Side-chain preferences of an antibody Fv against a dipteran sulfurtransferase

The target was a sulfurtransferase from Diptera, possibly a single domain of a larger protein. Its binding site was a mostly helical surface bordered by loops.

Target sequence: MATYEEVKDIPNHPEKYLFDVRNESELKETGVLPASINIPLSELEKALNLPEEDFAQTYGRVKPAVDAVLIFSCKAGGRAARAANLASTLGFTNAKAYAGSWTEWQAKQS

Starting Fv: VH: QITLKESGPTLVKPTQTLTLTCTFSGFALKYASILVSWIRQPPGKALEWLASINYRDFKAYNPSLKSRLTVTKDTSKNQVVLTMTNMDPVDTATYYCARADFYTLDYWGQGTLVTVSS VL: DIQMTQSPSSLSTSVGDRVTITCRASQDIFDVLAWYQQKPGKAPKLLIYDASSLQSGVASRFSGSGSGTDFTFTISSLQPEDVATYFCQQLYILPVTFGQGTKLEIK

Here is the predicted structure of the unmutated complex.
């Protein structure tokens, strides 16, 4: 499980990945977590199976290595948990969910 | 139309190895989020998850039984095979295979009762 | 492991009554919970996923609510065909675990 403090610190860790698995329309309504990459849950398997060049072209970041720290966020935590489980089944060994997700993030911005 | 069906022996003796085959149709194992899972239910008792496997050969096992369980697949035949070693009378249960979508078990086989008795 | 505790263990009520079954998780599982119906001699059938989402083809009298650790399953108006055992399941963390079941009968 990733904590609020770990997620807040992501901009200082270019080797880590923060993925927001909400749909684009949700991000347009609320805004985004700093340094996050949007990959909707329905597209996550395809994204993580892309060749490195295609991933970088699509998302603007080097594709994560299988041992990279991957943190998944959504609105309330449930989709983030499913995303972390999916990444694990694809061979990523350091995937975890930000349990509080957008709801916690928003509450702590004041 | 998604179906799953369990096949294998209905009676085994203590210490024997149980081998069950799940034959499924109406879907293919081609997404990481789709798994075939084995679940058992002793008579009158709760469901117990045993093992799951996906198309990438990711395998997960119930930790309390892991040393006794093996799950394998043959995607060309749409089959998943569960092997459970050292059977004991307490393992008497109905054994189900089911399709999981992010571990939600949306389609179940009819189940097969396996009795372990001398 | 996450323990799932259902209440009550059995329930006897009348056709047309509202039925409520609860499920409590030993730790936060967010909305990652499913409800199943198992009729006598049959395999379980998925009714509710993600705590409150109705599976396709399931009657609208069935519903679910809750998040975190406390979840509720409701039948708004009990029908004779609803005689079954109902189970919750968490799928947040492996091993996947089930509630012990609630046996529902008609008076």
């Amino acid at each position: 499980m990733a904590t609020y403090e770990e997620v807040k610190d992501i901009p200082n860790h270019p080797e880590k990945y923060l993925f927001d698995v909400r749909n684009e329309s949700e991000l347009k309504e609320t805004g985004v977590l700093p340094a996050s990459i949007n990959i909707p849950l329905s597209e996550l398997e395809k994204a993580l199976n892309l060749p490195e060049e295609d991933f970088a072209q699509t998302y603007g970041r080097v594709k994560p290595a299988v041992d990279a720290v991957l943190i998944f966020s959504c609105k309330a935590g449930g989709r983030a948990a499913r995303a972390a489980n999916l990444a694990s089944t694809l061979g990523f060994t350091n995937a975890k969910a930000y349990a509080g997700s957008w709801t916690e993030w928003q509450a702590k911005q004041s | 139309q998604i179906t799953l069906k369990e096949s294998g022996p209905t009676l085994v003796k203590p210490t024997q190895t149980l081998t069950l085959t799940c034959t499924f149709s109406g879907f293919a194992l081609k997404y990481a989020s789709i798994l075939v899972s084995w679940i058992r239910q002793p008579p009158g008792k709760a469901l117990e998850w045993l093992a799951s496997i996906n198309y990438r050969d990711f395998k997960a096992y119930n930790p309390s039984l892991k040393s006794r369980l093996t799950v394998t697949k043959d995607t060309s035949k749409n089959q998943v095979v569960l092997t459970m070693t050292n059977m004991d009378p307490v393992d008497t249960a109905t054994y189900y295979c089911a399709r999981a979508d992010f571990y939600t078990l949306d389609y179940w086989g009819q189940g097969t009762l396996v009795t372990v008795s001398s | 492991d996450i323990q799932m505790t259902q209440s009550p263990s059995s329930l006897s009520t009348s056709v047309g009554d509202r039925v409520t079954i609860t499920c409590r998780a030993s730790q936060d599982i967010f909305d990652v919970l499913a409800w199943y119906q198992q009729k006598p001699g049959k395999a379980p059938k998925l009714l509710i996923y993600d705590a409150s989402s109705l599976q396709s083809g399931v009657a609208s009298r069935f519903s679910g609510s809750g998040s975190g650790t406390d979840f509720t399953f409701t039948i708004s108006s009990l029908q004779p065909e609803d005689v079954a055992t109902y189970f919750c399941q968490q799928l947040y963390i492996l091993p996947v675990t089930f509630g012990q079941g609630t046996k529902l009968e008609i008076k």

Residues are numbered sequentially along each chain, without an antibody numbering scheme. The target's helices supplied Glu45, Gly78, Ala81, Arg82, Asn85, Leu86, Ser88, Thr89 and Leu90, and its loops added Met1, Ala76, Gly77 and Ala99. All structures and binding outcomes here were computed, and none was measured in an experiment. Each mutant was built on and compared with the baseline, meaning the best design up to that point.

The first mutant, heavy-chain Y31F and A32L, was predicted to weaken binding. In CDR-H1, Tyr31 had grazed target Glu45, while Ala32 had hydrogen-bonded to it through the backbone and rested against both it and target Leu90. The mutant could not be placed reliably, so crowding by leucine was only a possibility.

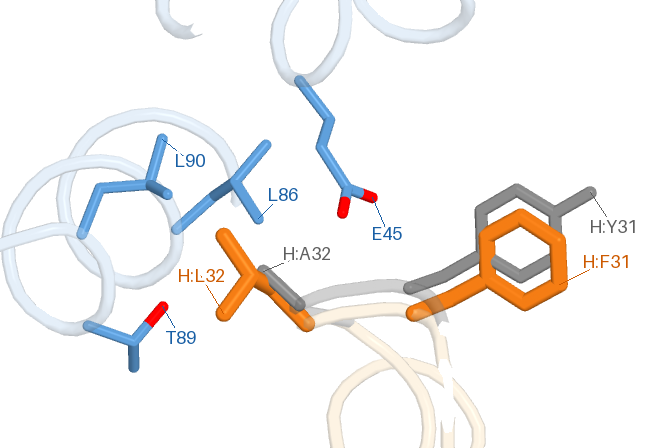
Heavy-chain Y31F and A32L, with old side chains in gray, new ones in orange, and target Glu45, Leu86, Thr89 and Leu90 in blue. Throughout, dashed lines are the polar contacts of just the one model drawn; the description keeps to bonds found in a majority of the models.

Heavy-chain A32G and R56N with light-chain V32F were predicted to be deleterious. Besides trimming Ala32, they replaced an arginine that hydrogen-bonded to target Asn49 and lay against Leu90, and a valine that sat on target Gly78. No dependable complex emerged to show which loss mattered.

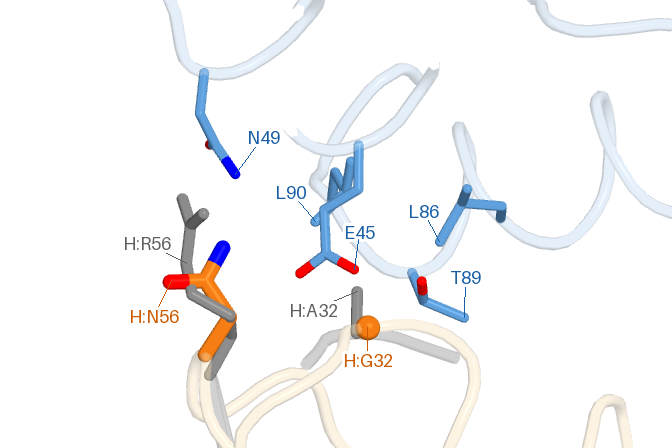
Heavy-chain A32G and R56N near target Glu45, Asn49 and Leu90.

Heavy-chain F102L was predicted to strengthen binding and became the baseline. This CDR-H3 phenylalanine had contacted target Leu41, Arg82 and Leu86, whereas leucine lay along Arg82, Asn85 and Leu86. Heavy-chain Ala32 shifted its packing from target Glu45 to Thr89, and heavy-chain Tyr55 lost its hydrogen bond to Glu45. The smaller, branched side chain probably fitted the helix face better than a flat ring.

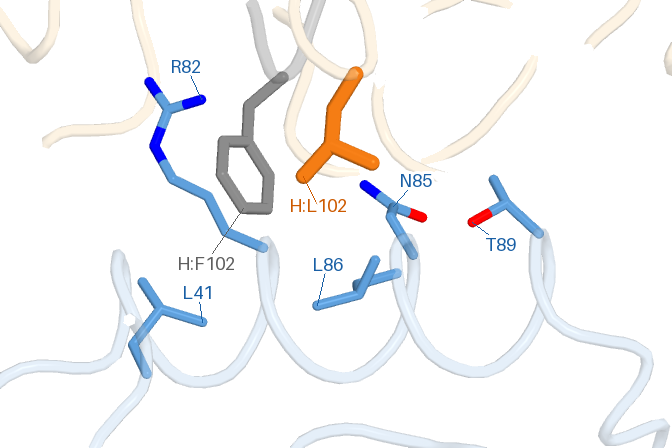
Heavy-chain F102L beside target Leu41, Arg82, Asn85 and Leu86.

The mutant carrying heavy-chain R56Y and light-chain Y92Q was expected to be a weaker binder. Tyr56 preserved arginine's contacts with target Asn49 and Leu90. In CDR-L3, Gln92 still reached target Met1 but gave up Ala81, and light-chain Val32 came off target Gly78. That lost packing may have outweighed gains elsewhere, including a backbone hydrogen bond to target Asn85.

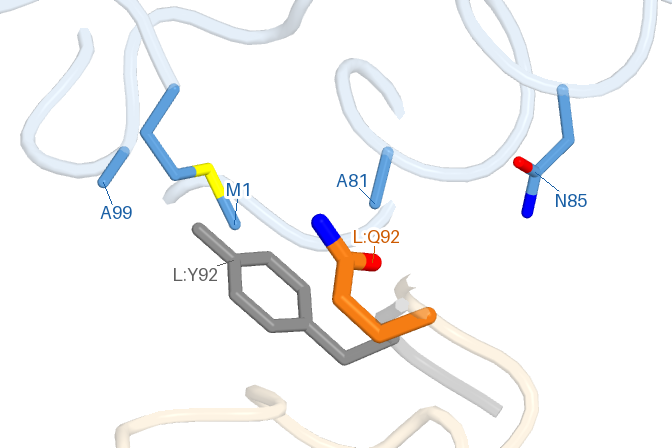
Light-chain Y92Q with target Met1, Ala81 and Asn85.

Light-chain F30E, D50Y and I93W were predicted to be strongly deleterious. Phe30 had covered target Ala76, Gly77 and Ala99, Asp50 had formed a salt bridge with target Arg82, and Ile93 had touched target Met1. Putting charge on a nonpolar patch and removing an ion pair were plausible costs, though the new binding geometry was uncertain.

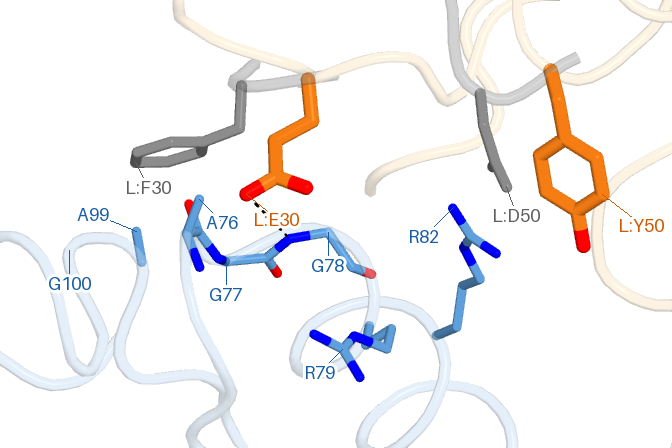
Light-chain F30E and D50Y around target Ala76, Gly77, Arg82 and Ala99.

Pairing heavy-chain Y103Q with light-chain V32T was predicted to weaken binding greatly. Tyr103 had leaned on target Asn85, and Val32 on target Gly78. The more polar replacements may have packed less well, but there was no trustworthy structure to check.

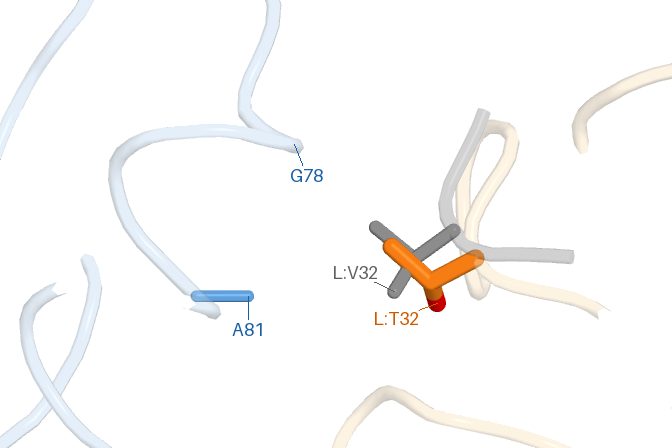
Light-chain V32T next to target Gly78 and Ala81.

Heavy-chain A32G with light-chain Y92V was predicted to be highly beneficial, and both edits were carried forward. Gly32 lost alanine's packing against target Thr89 and Leu90 but kept the backbone hydrogen bonds to Glu45 and Thr89. Val92 traded tyrosine's contacts with target Met1 and Ala81 for a backbone hydrogen bond to Asn85. Light-chain Phe30 spread onto target Met1 and Gly78, and heavy-chain Tyr31 met target Glu45, although heavy-chain Tyr103 left Asn85. Smaller side chains perhaps let the loops settle, but neither edit could be credited alone.

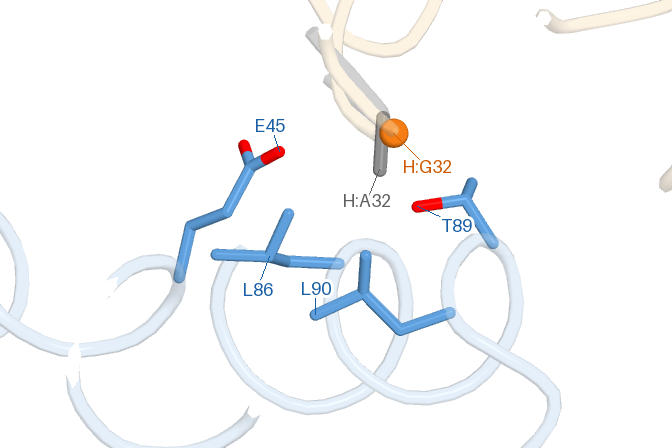
Heavy-chain A32G facing target Glu45, Thr89 and Leu90.

With heavy-chain R56L and light-chain F30A and V32W, the next mutant was expected to be a much weaker binder. Phe30 had spanned target Met1, Gly77, Gly78, Ala81 and Ala99, while alanine only brushed Gly78. Trp32 held target Arg82 but lost Gly78, and Leu56 held target Leu90 without the Asn49 hydrogen bond. Losing the broad cover of the phenyl ring seemed the likeliest cause.

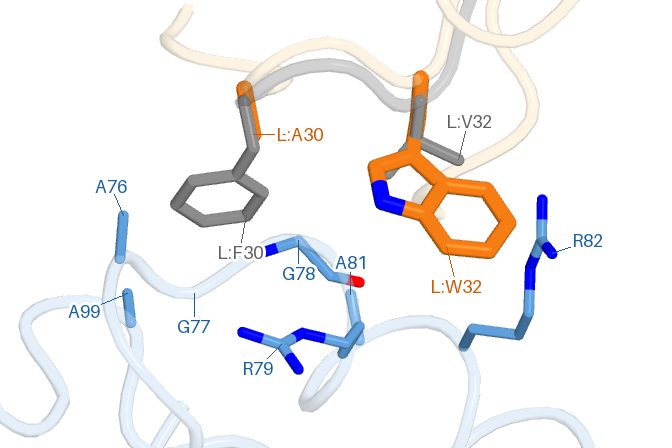
Light-chain F30A and V32W over target Gly77, Gly78, Ala81, Arg82 and Ala99.

Heavy-chain Y55D and R56I plus light-chain L91A were predicted to be beneficial, and all three entered the baseline. In CDR-H2, Ile56 stayed on target Leu90 but dropped the hydrogen bond to Asn49, and Asp55 lost tyrosine's faint contact with that asparagine. Ala91 merely skimmed target Asn85, where Leu91 had made a backbone hydrogen bond. These losses did not explain the gain, which may have come from heavy-chain Tyr103 returning to Asn85 and light-chain Val92 reaching target Ala81.

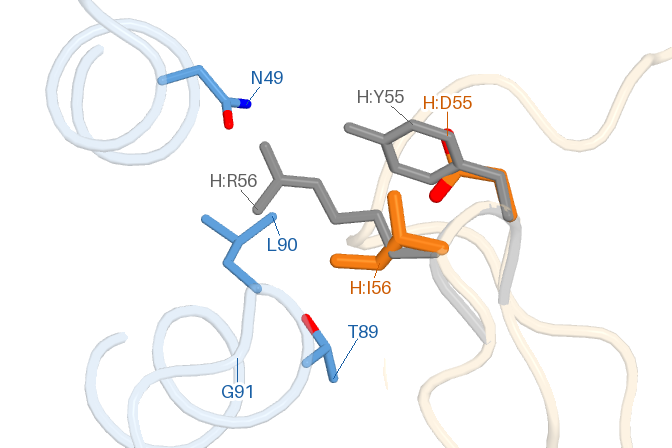
Heavy-chain Y55D and R56I near target Asn49, Thr89 and Leu90.

Combining heavy-chain I56R and Y103F with light-chain V32F was predicted to weaken binding. Arg56 exchanged packing on target Leu90 for the Asn49 hydrogen bond, and both phenylalanines kept their predecessors' partners. The cost may have been indirect, since heavy-chain Gly32 lost its bond to target Glu45 and light-chain Phe30 slipped off target Met1 and Ala99.

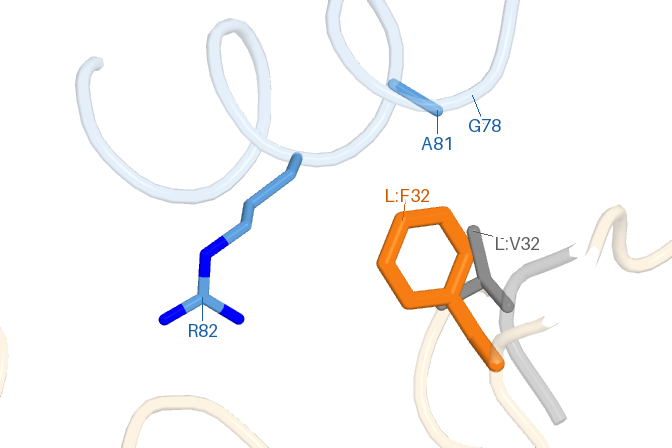
Light-chain V32F alongside target Gly78, Ala81 and Arg82.

Heavy-chain L35M and Y103L were predicted to be severely deleterious. Met35 firmed up a marginal contact with target Thr89, and Leu103 still met target Asn85. However, heavy-chain Leu102 lost target Arg82 and Asn85, and light-chain Val92 lost target Ala81, suggesting that the damage lay in neighbouring packing.

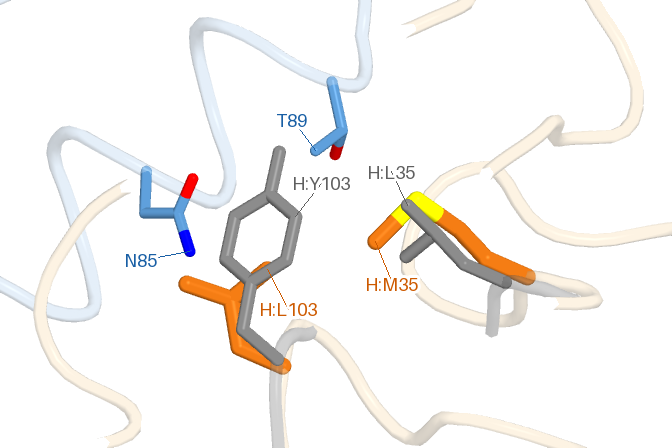
Heavy-chain L35M and Y103L with target Asn85 and Thr89.

Heavy-chain F58R and L102R with light-chain F30T gave a mutant expected to bind far more weakly. Phe58 had rested on target Ser88 and Thr89, Leu102 on the helix around target Leu86, and Phe30 on the patch around target Gly77. The mutant's placement was unresolved, but three hydrophobic side chains were gone, and Arg102 might have been repelled by target Arg82.

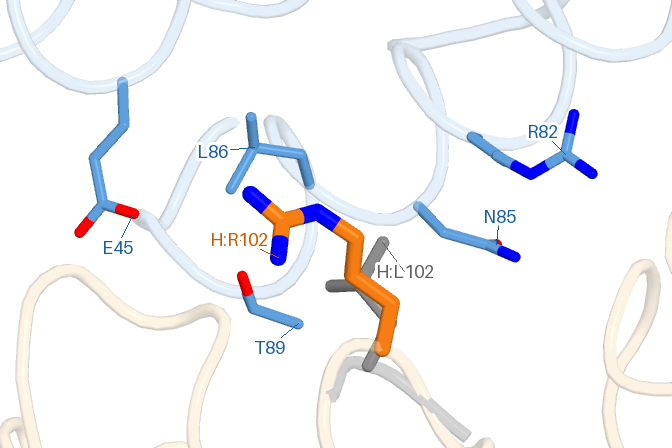
Heavy-chain L102R, overlaid on the baseline's pose, with target Glu45, Arg82, Asn85 and Leu86.

For heavy-chain S33V with light-chain V32Q, the prediction was a large loss of binding. Val33 touched target Leu86 but lacked the hydroxyl to replace serine's hydrogen bond to Glu45. Gln32 hardly reached target Gly78 and Arg82, where valine had packed. Each position apparently received a polarity unsuited to its original partners.

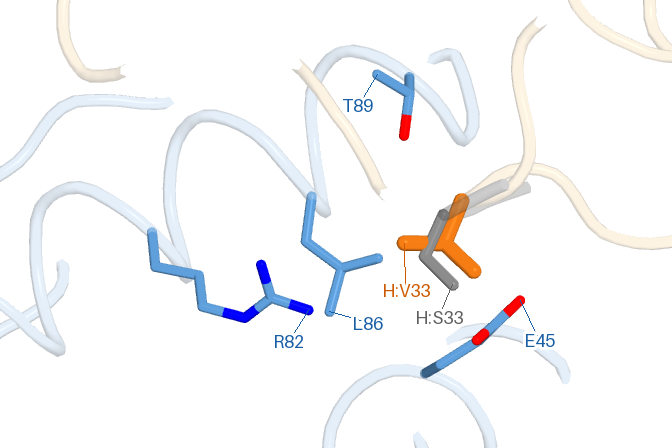
Heavy-chain S33V among target Glu45, Leu86 and Thr89.

On its own, heavy-chain Y103L was predicted to be deleterious. Leucine made only glancing contact with target Asn85, heavy-chain Leu102 lost that residue too, and light-chain Val92 left target Ala81. The aromatic ring probably both covered the asparagine and supported the surrounding side chains.

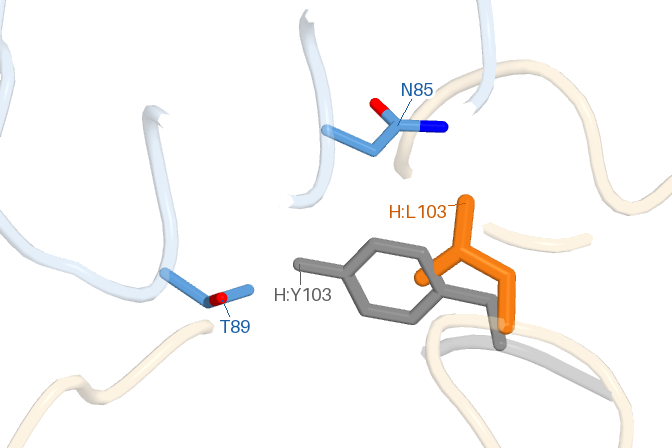
Heavy-chain Y103L beside target Asn85 and Thr89.

Light-chain F30S and D31E, both in CDR-L1, were predicted to weaken binding sharply. Of phenylalanine's wide footprint, serine retained just target Gly77. Glu31 gave up aspartate's salt bridge with target Arg82, instead contacting Gly78 and hydrogen-bonding to its backbone, so keeping the charge did not keep the interaction. Heavy-chain Ser33 also lost its bond to target Glu45.

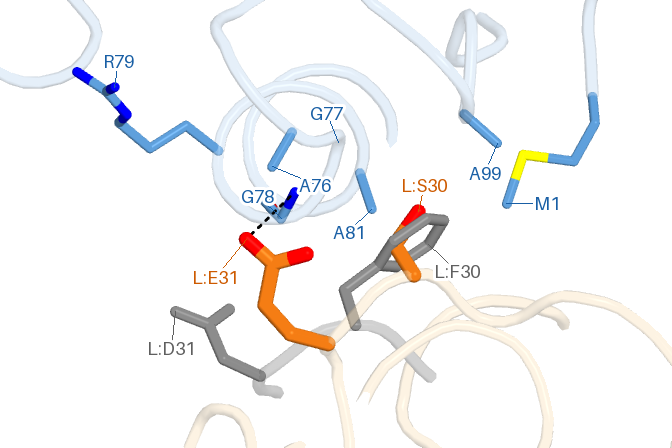
Light-chain F30S and D31E near target Met1, Gly77, Gly78 and Ala99.

A mutant with heavy-chain I56N and Y103L and light-chain P95S was expected to be a weaker binder. Asn56 swapped packing on target Leu90 for a hydrogen bond to the Thr89 backbone, while position 95 had no lasting target contact in either form. Leu103 brought the same packing losses as it had alone, which may have been enough.

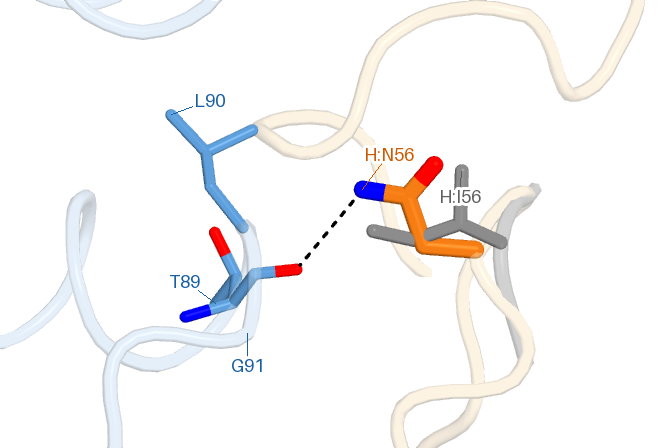
Heavy-chain I56N next to target Thr89, Leu90 and Gly91.

Heavy-chain S33N and F58Y were predicted to be deleterious. Tyr58 kept phenylalanine's contacts with target Ser88 and Thr89, but Asn33 lost the hydrogen bond to target Glu45, and light-chain Val92 lost target Ala81. As with S33V, the missing serine bond was a reasonable suspect, though it was never tested in isolation.

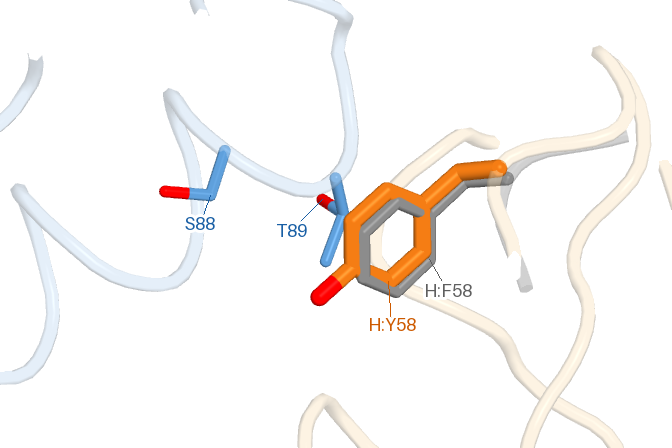
Heavy-chain F58Y against target Ser88 and Thr89.

The best design overall was the ninth mutant, which carried heavy-chain A32G, Y55D, R56I and F102L and light-chain L91A and Y92V. It was expected to be a much stronger binder than the starting Fv, and its interface was modelled with confidence.

Final Fv: VH: QITLKESGPTLVKPTQTLTLTCTFSGFALKYGSILVSWIRQPPGKALEWLASINDIDFKAYNPSLKSRLTVTKDTSKNQVVLTMTNMDPVDTATYYCARADLYTLDYWGQGTLVTVSS VL: DIQMTQSPSSLSTSVGDRVTITCRASQDIFDVLAWYQQKPGKAPKLLIYDASSLQSGVASRFSGSGSGTDFTFTISSLQPEDVATYFCQQAVILPVTFGQGTKLEIK

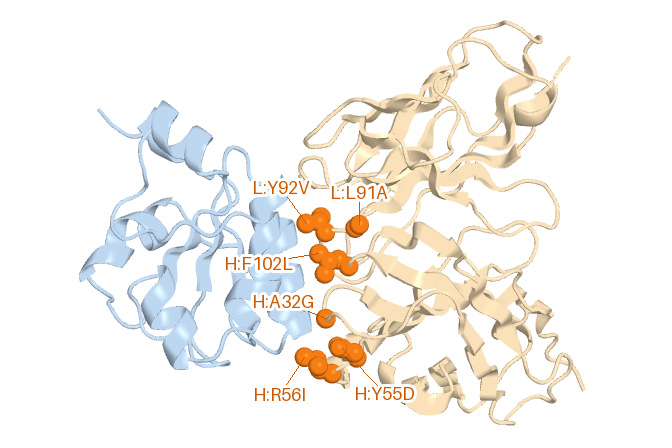
The whole final complex, with the target in pale blue, the Fv in pale orange and side chains that differ from the start as orange spheres.

The predictions favored hydrophobic cover along the target helix. On the heavy chain, that meant leucine at 102 over target Arg82, Asn85 and Leu86, tyrosine at 103 on Asn85, phenylalanine at 58 on Ser88 and Thr89, and isoleucine at 56 on Leu90. On the light chain, it meant a phenyl ring at 30 across the target's glycine- and alanine-rich patch, with a compact valine at 32. Small polar residues completed the interface: heavy-chain Ser33 bonded to target Glu45, and light-chain Asp31 and Asp50 paired with target Arg82. Heavy-chain Gly32 and light-chain Val92, which hydrogen-bonded through their backbones, were favored as a pair.

The predictions argued against small or polar residues at light-chain 30, bulky or polar ones at light-chain 32, leucine at heavy-chain 103, arginine at heavy-chain 58 and 102, and loss of the serine or either aspartate. Only the preferences for heavy-chain Leu102 over phenylalanine and Tyr103 over leucine rested on single edits, and the others were inferred from edits made together.